Interviewer: The target is a MoaD/ThiS family protein from Zooshikella: MKLTVFLQGQLRHLIGKDEVVLSLPTPSLSVALHMLCELPFGSRLLAQDGSISPSILFFLGDQQICATDDVSFKHGDTLTLLSPISGG

The starting design is an 84-residue minibinder: GDDELAEVDAILANNKGAIKKIYKVIVKVLRKIIRARKAGGKDSKEIKKLEKKLDKIQEKLAKFLRKNNIKDAEAYFKYFAKNS

Backbone model:
Amino acid sequence: MKLTVFLQGQLRHLIGKDEVVLSLPTPSLSVALHMLCELPFGSRLLAQDGSISPSILFFLGDQQICATDDVSFKHGDTLTLLSPISGG
Amino acid sequence: GDDELAEVDAILANNKGAIKKIYKVIVKVLRKIIRARKAGGKDSKEIKKLEKKLDKIQEKLAKFLRKNNIKDAEAYFKYFAKNS
């Protein structure tokens, strides 16, 4: 399943990309986040302790979700990530 | 007209609960971007205008945090994300 992940706010500037396309072996949020963290820019998503930064906002379509939510993606779903502050 | 930049300026002038209020404005603008992308595609002039507005709002927030020596903004956003 292919998922388009949009990058907004300071995250867009830090990474230098507006979007990333993931080929998910499992259509789940946890797999998507794991794959994002393995990309060359993945460290920009992490706090110093190696967990996903708690300041990043996640949106399934226009619905805000938490990084730890049990989300199963459907065809046409989009994920948007926003960092509201630099460093975050 | 309803202008998110003017809304942020008013919030910052009041200073009361500014971080939470600006967080809500950021979410409002982001939702506008997401809805505009779905309606008209990702490269529309409307989305580019909203992205610049979002950048300005975030810059105003960053200046506010520095002016007020607020070093724990990530904790605020973690709390807001859990309670949204």
């Amino acid at each position: 399943m292919k998922l388009t992940v949009f990058l907004q706010g300071q995250l867009r500037h830090l990474i230098g990309k507006d979007e990333v396309v993931l080929s998910l072996p499992t259509p789940s949020l946890s797999v998507a986040l794991h794959m994002l963290c393995e990309l060359p820019f993945g460290s920009r998503l992490l706090a110093q302790d190696g967990s996903i930064s708690p300041s990043i906002l996640f949106f399934l379509g226009d619905q805000q979700i938490c990084a730890t939510d049990d989300v199963s993606f459907k065809h046409g779903d989009t994920l948007t990530l926003l960092s509201p502050i630099s460093g975050g | 007209g309803d202008d998110e930049l003017a809304e942020v300026d008013a919030i910052l002038a009041n200073n009361k609960g500014a971080i939470k209020k600006i967080y809500k404005v950021i979410v409002k603008v982001l939702r506008k971007i997401i809805r505009a992308r779905k309606a008209g595609g990702k490269d529309s002039k409307e989305i580019k205008k909203l992205e610049k507005k979002l950048d300005k709002i975030q810059e105003k927030l960053a200046k506010f945090l520095r002016k007020n020596n607020i070093k724990d903004a990530e904790a605020y956003f973690k709390y807001f994300a859990k309670n949204s």

How does it sit?

Designer: Every structure and outcome here is predicted, with no binding measurements involved. Binder helix 2 lies across target Leu57, Phe59 and Leu82, helix 3 meets target Gln8, Arg12 and His13, and helix 4 rests against target Pro54 and Ser55.

Interviewer: The first trial is L30A/K78G/S84Q. Binder Leu30 touches target Gln8, Phe59 and Leu82, Lys78 meets target Pro54, and Ser84 hydrogen-bonds to target Gln64. What happens?

Designer: Predicted affinity increases, making this the incumbent, the design that further substitutions build on. Ala30 keeps target Phe59, Gly78 forms a backbone hydrogen bond with target Pro54, and Gln84 only grazes target Gln64. Smaller side chains may allow closer seating, though no substitution is isolated.

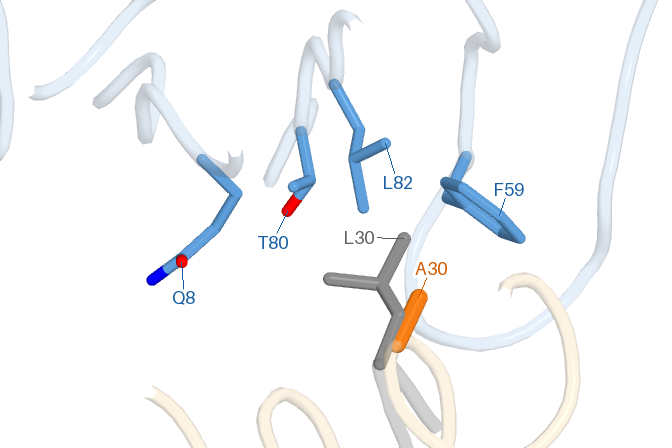
L30A beside target Gln8, Phe59 and Leu82, with the old side chain gray, the new one orange and target residues blue. Only one of the repeated predictions is pictured each time, with dashes for its possible hydrogen bonds; only those that persist from model to model count as bonds in the text.

Interviewer: And G1S/I19L/Q58S/F77M? Binder Gly1 and Ile19 lack steady contacts, Gln58 touches target Gly9 and bonds to the target backbone at Ser83 and Pro84, and Phe77 meets that proline.

Designer: It ranks better and is carried forward. Ser58 keeps the bond to target Pro84 and touches target Gln10, while Met77 lies against target Ser55. A shorter polar group and a flexible hydrophobe may fit these loops more easily.

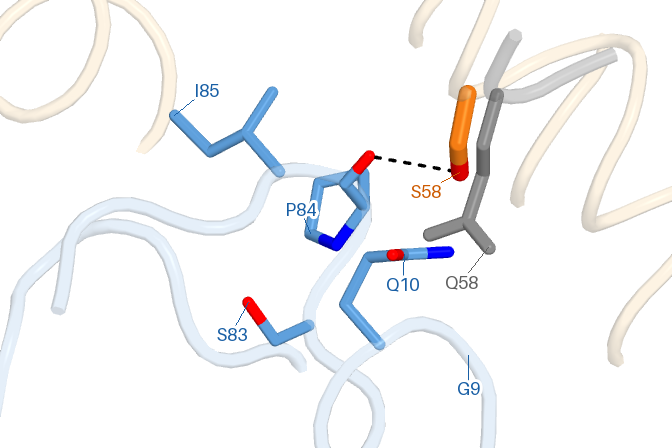
Q58S with target Gln10, Ser83 and Pro84.

Interviewer: What about A30W/L65I? Binder Ala30 sits on target Phe59, and Leu65 brushes target Ile85.

Designer: Predicted affinity decreases sharply. Trp30 reaches target Gln8, Phe59, Thr80 and Leu82, but binder Ile33 and Ile34 lose contacts. The bulky ring may displace its neighbors.

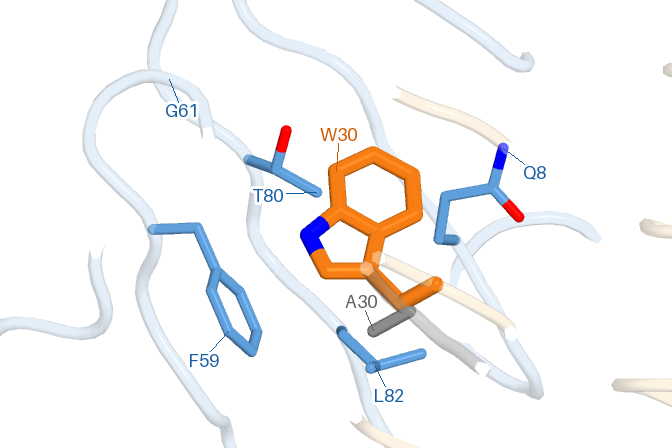
A30W with target Gln8, Phe59, Thr80 and Leu82.

Interviewer: I47V trims a helix 3 residue with no steady target contact. What follows?

Designer: It is computed to be favorable and joins the incumbent. Val47 also stays off the target, but binder Arg37 gains a hydrogen bond to target Thr80, and binder Lys42 switches its salt bridge from target Glu19 to Asp18. The effect seems indirect.

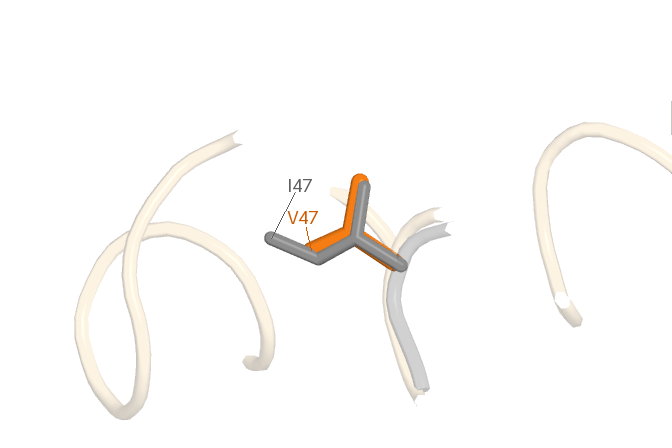
I47V, with no target residue close enough to draw.

Interviewer: And L65I alone, where the leucine skims target Ile85?

Designer: The ranking is about the same, so Leu65 stays. Ile65 makes fuller contact with target Ile85 to no evident benefit. This points to Trp30 as the earlier problem.

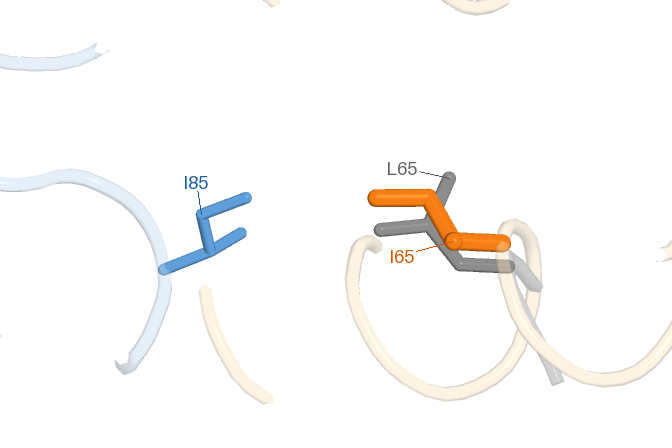
L65I with target Ile85.

Interviewer: How does I34T fare? Binder Ile34, in helix 2, nestles among target Phe59, Gly61, Asp62 and Thr80.

Designer: It ranks far worse. Thr34 retains target Gly61 and Asp62 but loses the other partners. Threonine is also branched, but shorter and polar, so this patch probably needs isoleucine's nonpolar reach.

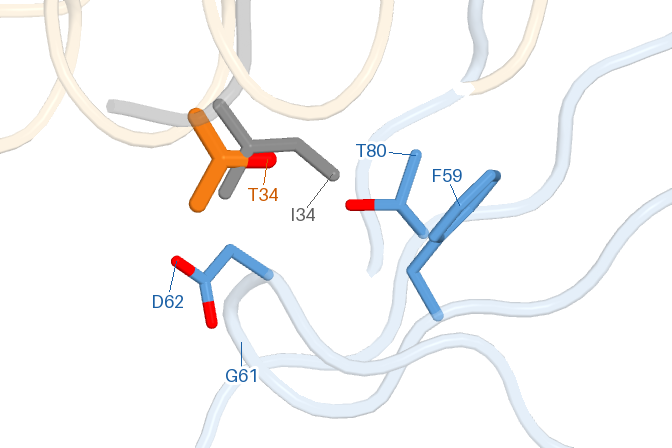
I34T with target Phe59, Gly61, Asp62 and Thr80.

Interviewer: Take R31L/E51N/D55I/L65A. Binder Arg31 bonds to the backbone of target Asp62, and Leu65 grazes target Ile85. Binder Glu51 and Asp55 form salt bridges with target Arg12 and hydrogen-bond to target Gln8 and His13, respectively.

Designer: Predicted affinity is lower. Leu31 touches target Phe59 and Asp62, Asn51 and Ile55 meet target Gly9, and Ala65 has no steady partner. Removing both acids from the target's arginine is a plausible cost.

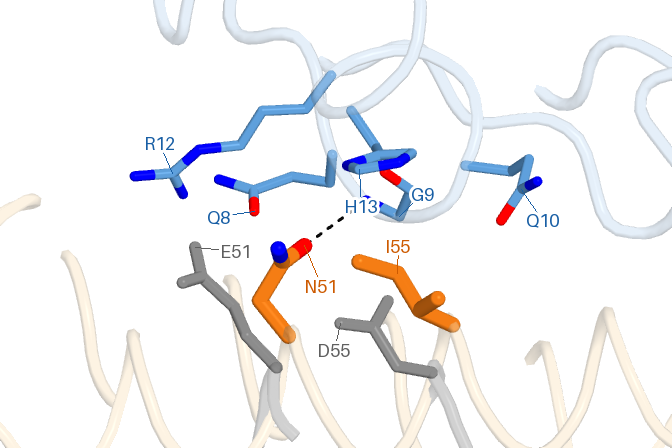
E51N/D55I with target Gln8, Gly9, Arg12 and His13.

Interviewer: What of N14D, at a helix 1 position without steady target contact?

Designer: It is predicted to be harmless, but is not kept. Asp14 finds no target partner either, so its charge probably matters little.

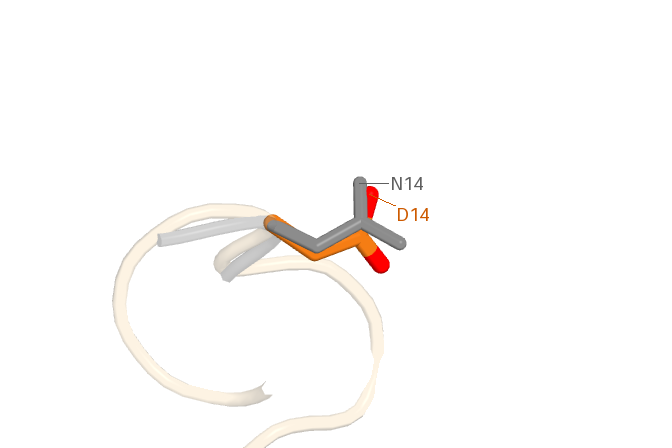
N14D, with no target residue within drawing range.

Interviewer: And R37I/E51K? Binder Arg37 lies against target Phe6 and bonds to target Thr80, while Glu51 engages target Gln8 and Arg12.

Designer: The pair is computed to be unfavorable. Ile37 keeps target Phe6 but cannot supply the hydrogen bond. Lys51 bridges to target Asp18, which binder Lys42 loses, and puts positive charge near target Arg12. Repulsion may contribute.

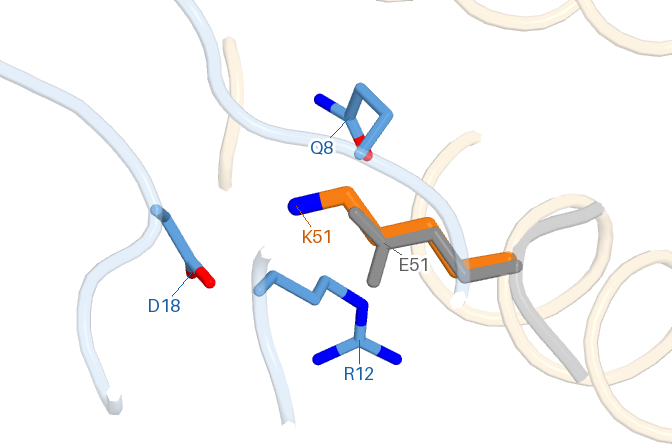
E51K with target Gln8, Arg12 and Asp18.

Interviewer: D43N changes a binder loop aspartate near the similarly charged target Asp18. Does that register?

Designer: Predicted affinity is essentially unchanged, and the incumbent stands. Asn43 has no steady contact, and binder Lys42 gains a salt bridge to target Glu19. Any repulsion relieved was presumably weak.

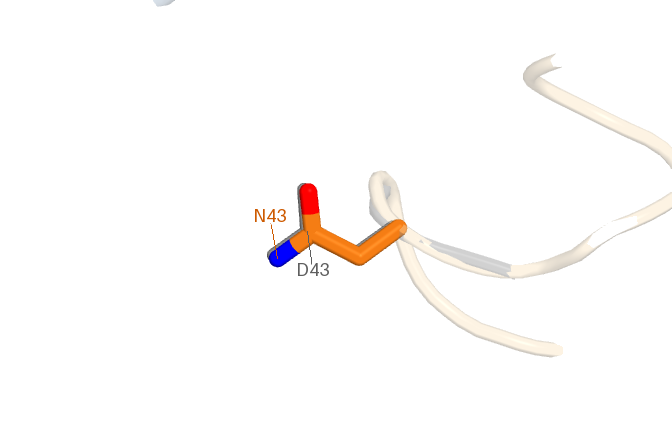
D43N, shown without target residues.

Interviewer: Next is I26V/I33V/R37H/M77A. Binder Ile26 touches target Pro84, Ile33 target Gln8, Arg37 target Phe6 and Thr80, and Met77 target Ser55 and Pro84.

Designer: This ranks worse. Both valines keep their partners, but His37 holds only target Phe6, and Ala77 loses its contacts. Several small losses of reach may add up.

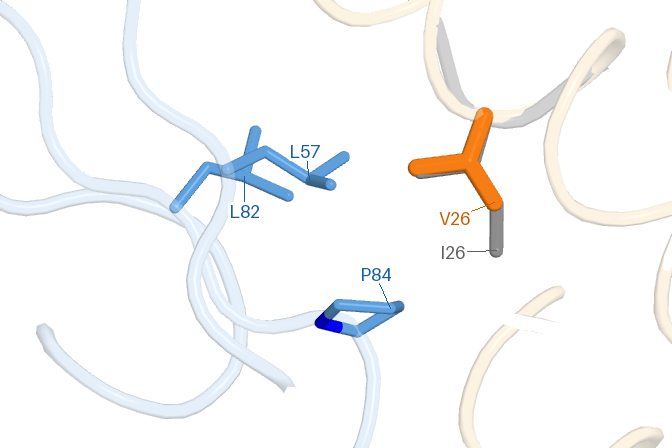
I26V with target Leu57, Leu82 and Pro84.

Interviewer: What about D55R/L61F/A73S/G78Y? Binder Asp55 engages target Arg12 and His13, Leu61 and, faintly, Ala73 touch target Ile85, and Gly78 bonds to target Pro54.

Designer: Predicted affinity is far lower, and the binder shifts position. Phe61 still meets target Ile85, but Arg55, Ser73 and Tyr78 have no steady partners. Reversing the charge beside target Arg12 and losing the glycine's backbone bond could both matter.

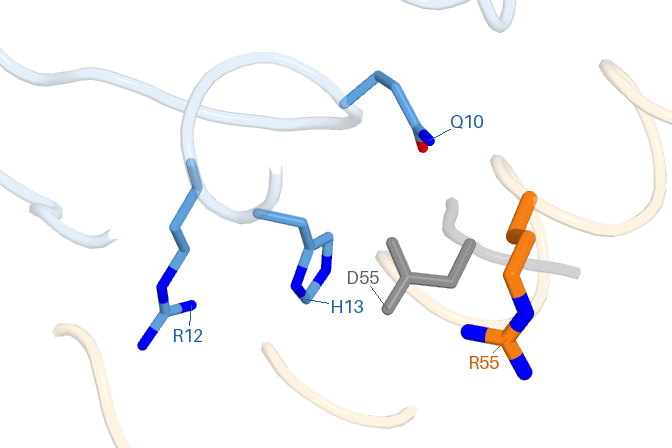
D55R with target Gln10, Arg12 and His13.

Interviewer: And I33M/S58D/L61F/E74P? Binder Ile33 meets target Gln8, Ser58 target Gln10 and Pro84, Leu61 target Ile85, and Glu74 target Ser55.

Designer: The set is predicted to be very harmful. Met33 and Pro74 keep their partners, Asp58 touches target Pro84 and Ile85 without the backbone bond, and Phe61 loses contact. Aspartate lacks serine's hydrogen-bond donor, and proline may strain helix 4, but these effects cannot be separated.

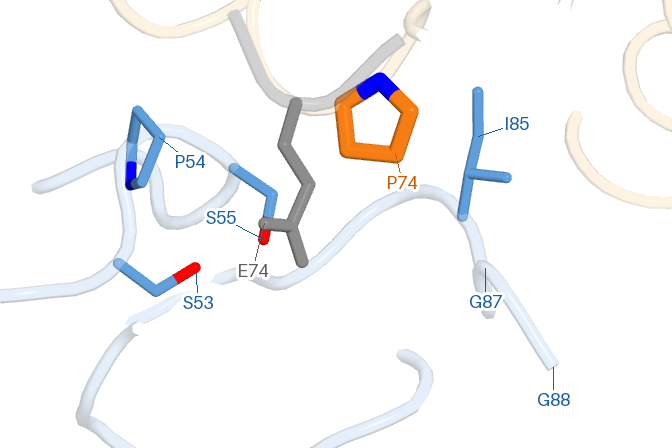
E74P with target Pro54, Ser55 and Ile85.

Interviewer: Consider Y23Q/I26V/E51R/E74S. Binder Tyr23 rests on target Leu57 and bonds to target Gln64. Ile26 meets target Pro84, Glu51 target Gln8 and Arg12, and Glu74 target Ser55.

Designer: Predicted affinity decreases. Gln23 only brushes the tyrosine's partners, Val26 adds target Leu57, and Ser74 disengages. Arg51 still bonds to target Gln8 but brings like charge to target Arg12, which loses its bridge with binder Asp55. Charge mismatch is again a suspect.

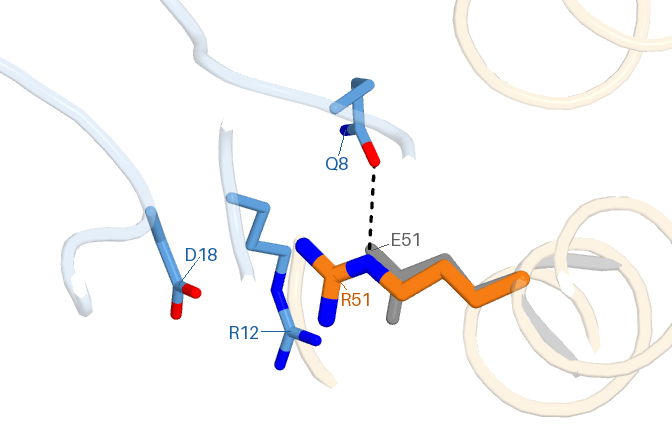
E51R with target Gln8, Arg12 and Asp18.

Interviewer: How about I34F/R37T/L65M? Binder Ile34 covers the patch between target Phe59 and Thr80, Arg37 engages target Phe6 and Thr80, and Leu65 skims target Ile85.

Designer: It ranks worse. Phe34 touches only target Gly61 and Asp62, Thr37 loses the hydrogen bond, and Met65 remains a glancing contact. Binder position 34 seems to need shape as well as hydrophobicity.

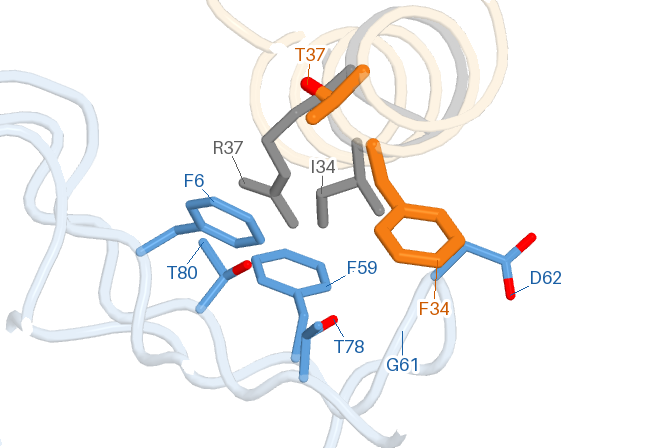
I34F/R37T with target Phe6, Phe59, Asp62 and Thr80.

Interviewer: N15G/Y76Q alters a binder loop and helix 4, at residues without steady target contacts. What is the result?

Designer: The pair is predicted to be helpful and enters the incumbent. Neither new residue engages the target, although binder Leu65 now settles against target Ile85. The contacts do not clearly explain the gain.

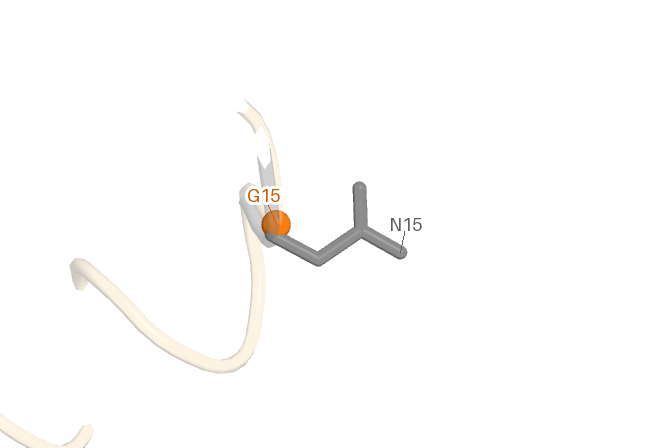
N15G, with no target residue near enough to show.

Interviewer: And K42N? This binder loop lysine touches target Glu19 and forms a salt bridge with target Asp18.

Designer: It is computed to be neutral, so Lys42 remains. Asn42 meets target Phe6 instead, suggesting that the bridge is dispensable or compensated.

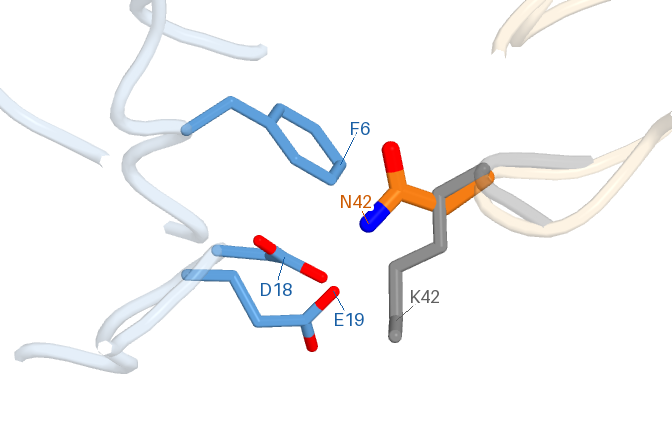
K42N with target Phe6, Asp18 and Glu19.

Interviewer: What does V27A do, where the helix 2 valine leans on target Phe59?

Designer: The ranking hardly moves, and Val27 stays. Ala27 grazes target Leu57, Phe59 and Gln64. Binder Arg31 gives up its backbone bond and contacts target Phe59, perhaps making up for the smaller side chain.

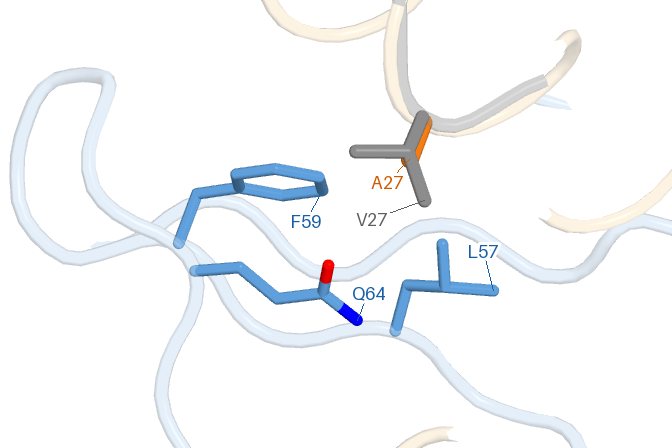
V27A with target Leu57, Phe59 and Gln64.

Interviewer: And I26V/R31Q/I34N/L65A? Binder Ile26 touches target Pro84, Arg31 bonds to target Asp62, Ile34 spans target Phe59, Gly61, Asp62 and Thr80, and Leu65 meets target Ile85.

Designer: Predicted affinity decreases greatly. Val26 adds target Leu82, Gln31 keeps the backbone bond, and Ala65 loses contact. Asn34 hydrogen-bonds to target Asp62 but abandons target Phe59 and Thr80. As with threonine, lost nonpolar contact is a likely cause.

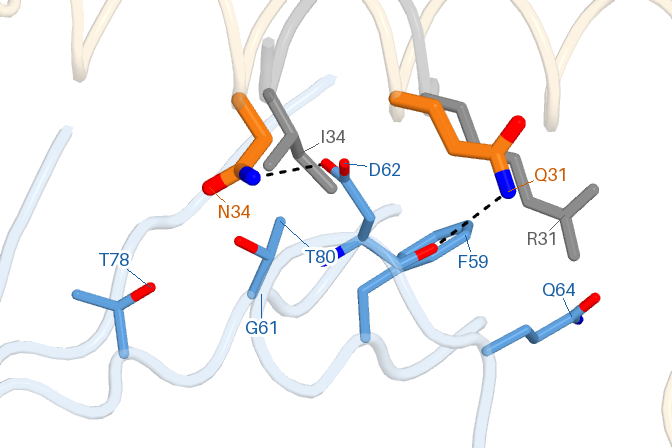
I34N/R31Q with target Phe59, Gly61, Asp62 and Thr80.

Interviewer: Which design comes out best overall?

Designer: The one carrying G1S/N15G/I19L/L30A/I47V/Q58S/Y76Q/F77M/K78G/S84Q, which ranks far better than the start and has a confidently predicted interface: SDDELAEVDAILANGKGALKKIYKVIVKVARKIIRARKAGGKDSKEVKKLEKKLDKISEKLAKFLRKNNIKDAEAQMGYFAKNQ

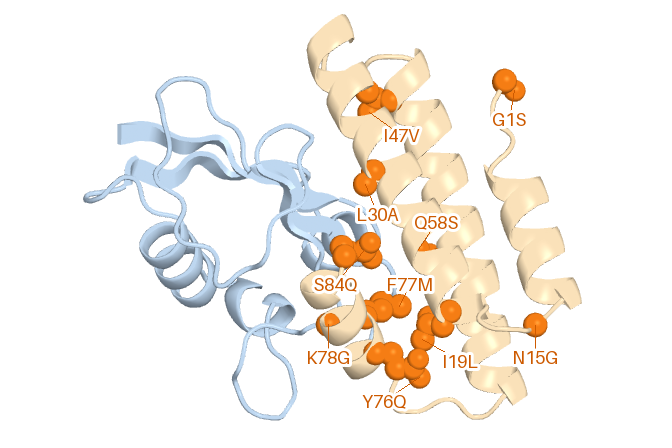
The final complex, with the target pale blue, the binder pale orange and side chains that differ from the start as orange spheres.

Interviewer: So what does this target want from a binder?

Designer: The predictions favor a closely fitting helix 2, with isoleucine at binder position 34 against target Phe59 and Thr80, and a small residue at binder position 30. On the less direct evidence of combined substitutions, they also favor acids at binder positions 51 and 55 facing target Arg12, hydrogen bonds from binder Tyr23, Arg37, Ser58 and the Gly78 backbone, and flexible nonpolar side chains at binder positions 61 and 77 near target Ile85. Binder positions 27, 42, 43 and 65 tolerate the single substitutions tried. In the binder, the predictions argue against great bulk at 30, polar or aromatic replacements at 34, and positive charge at 51 or 55.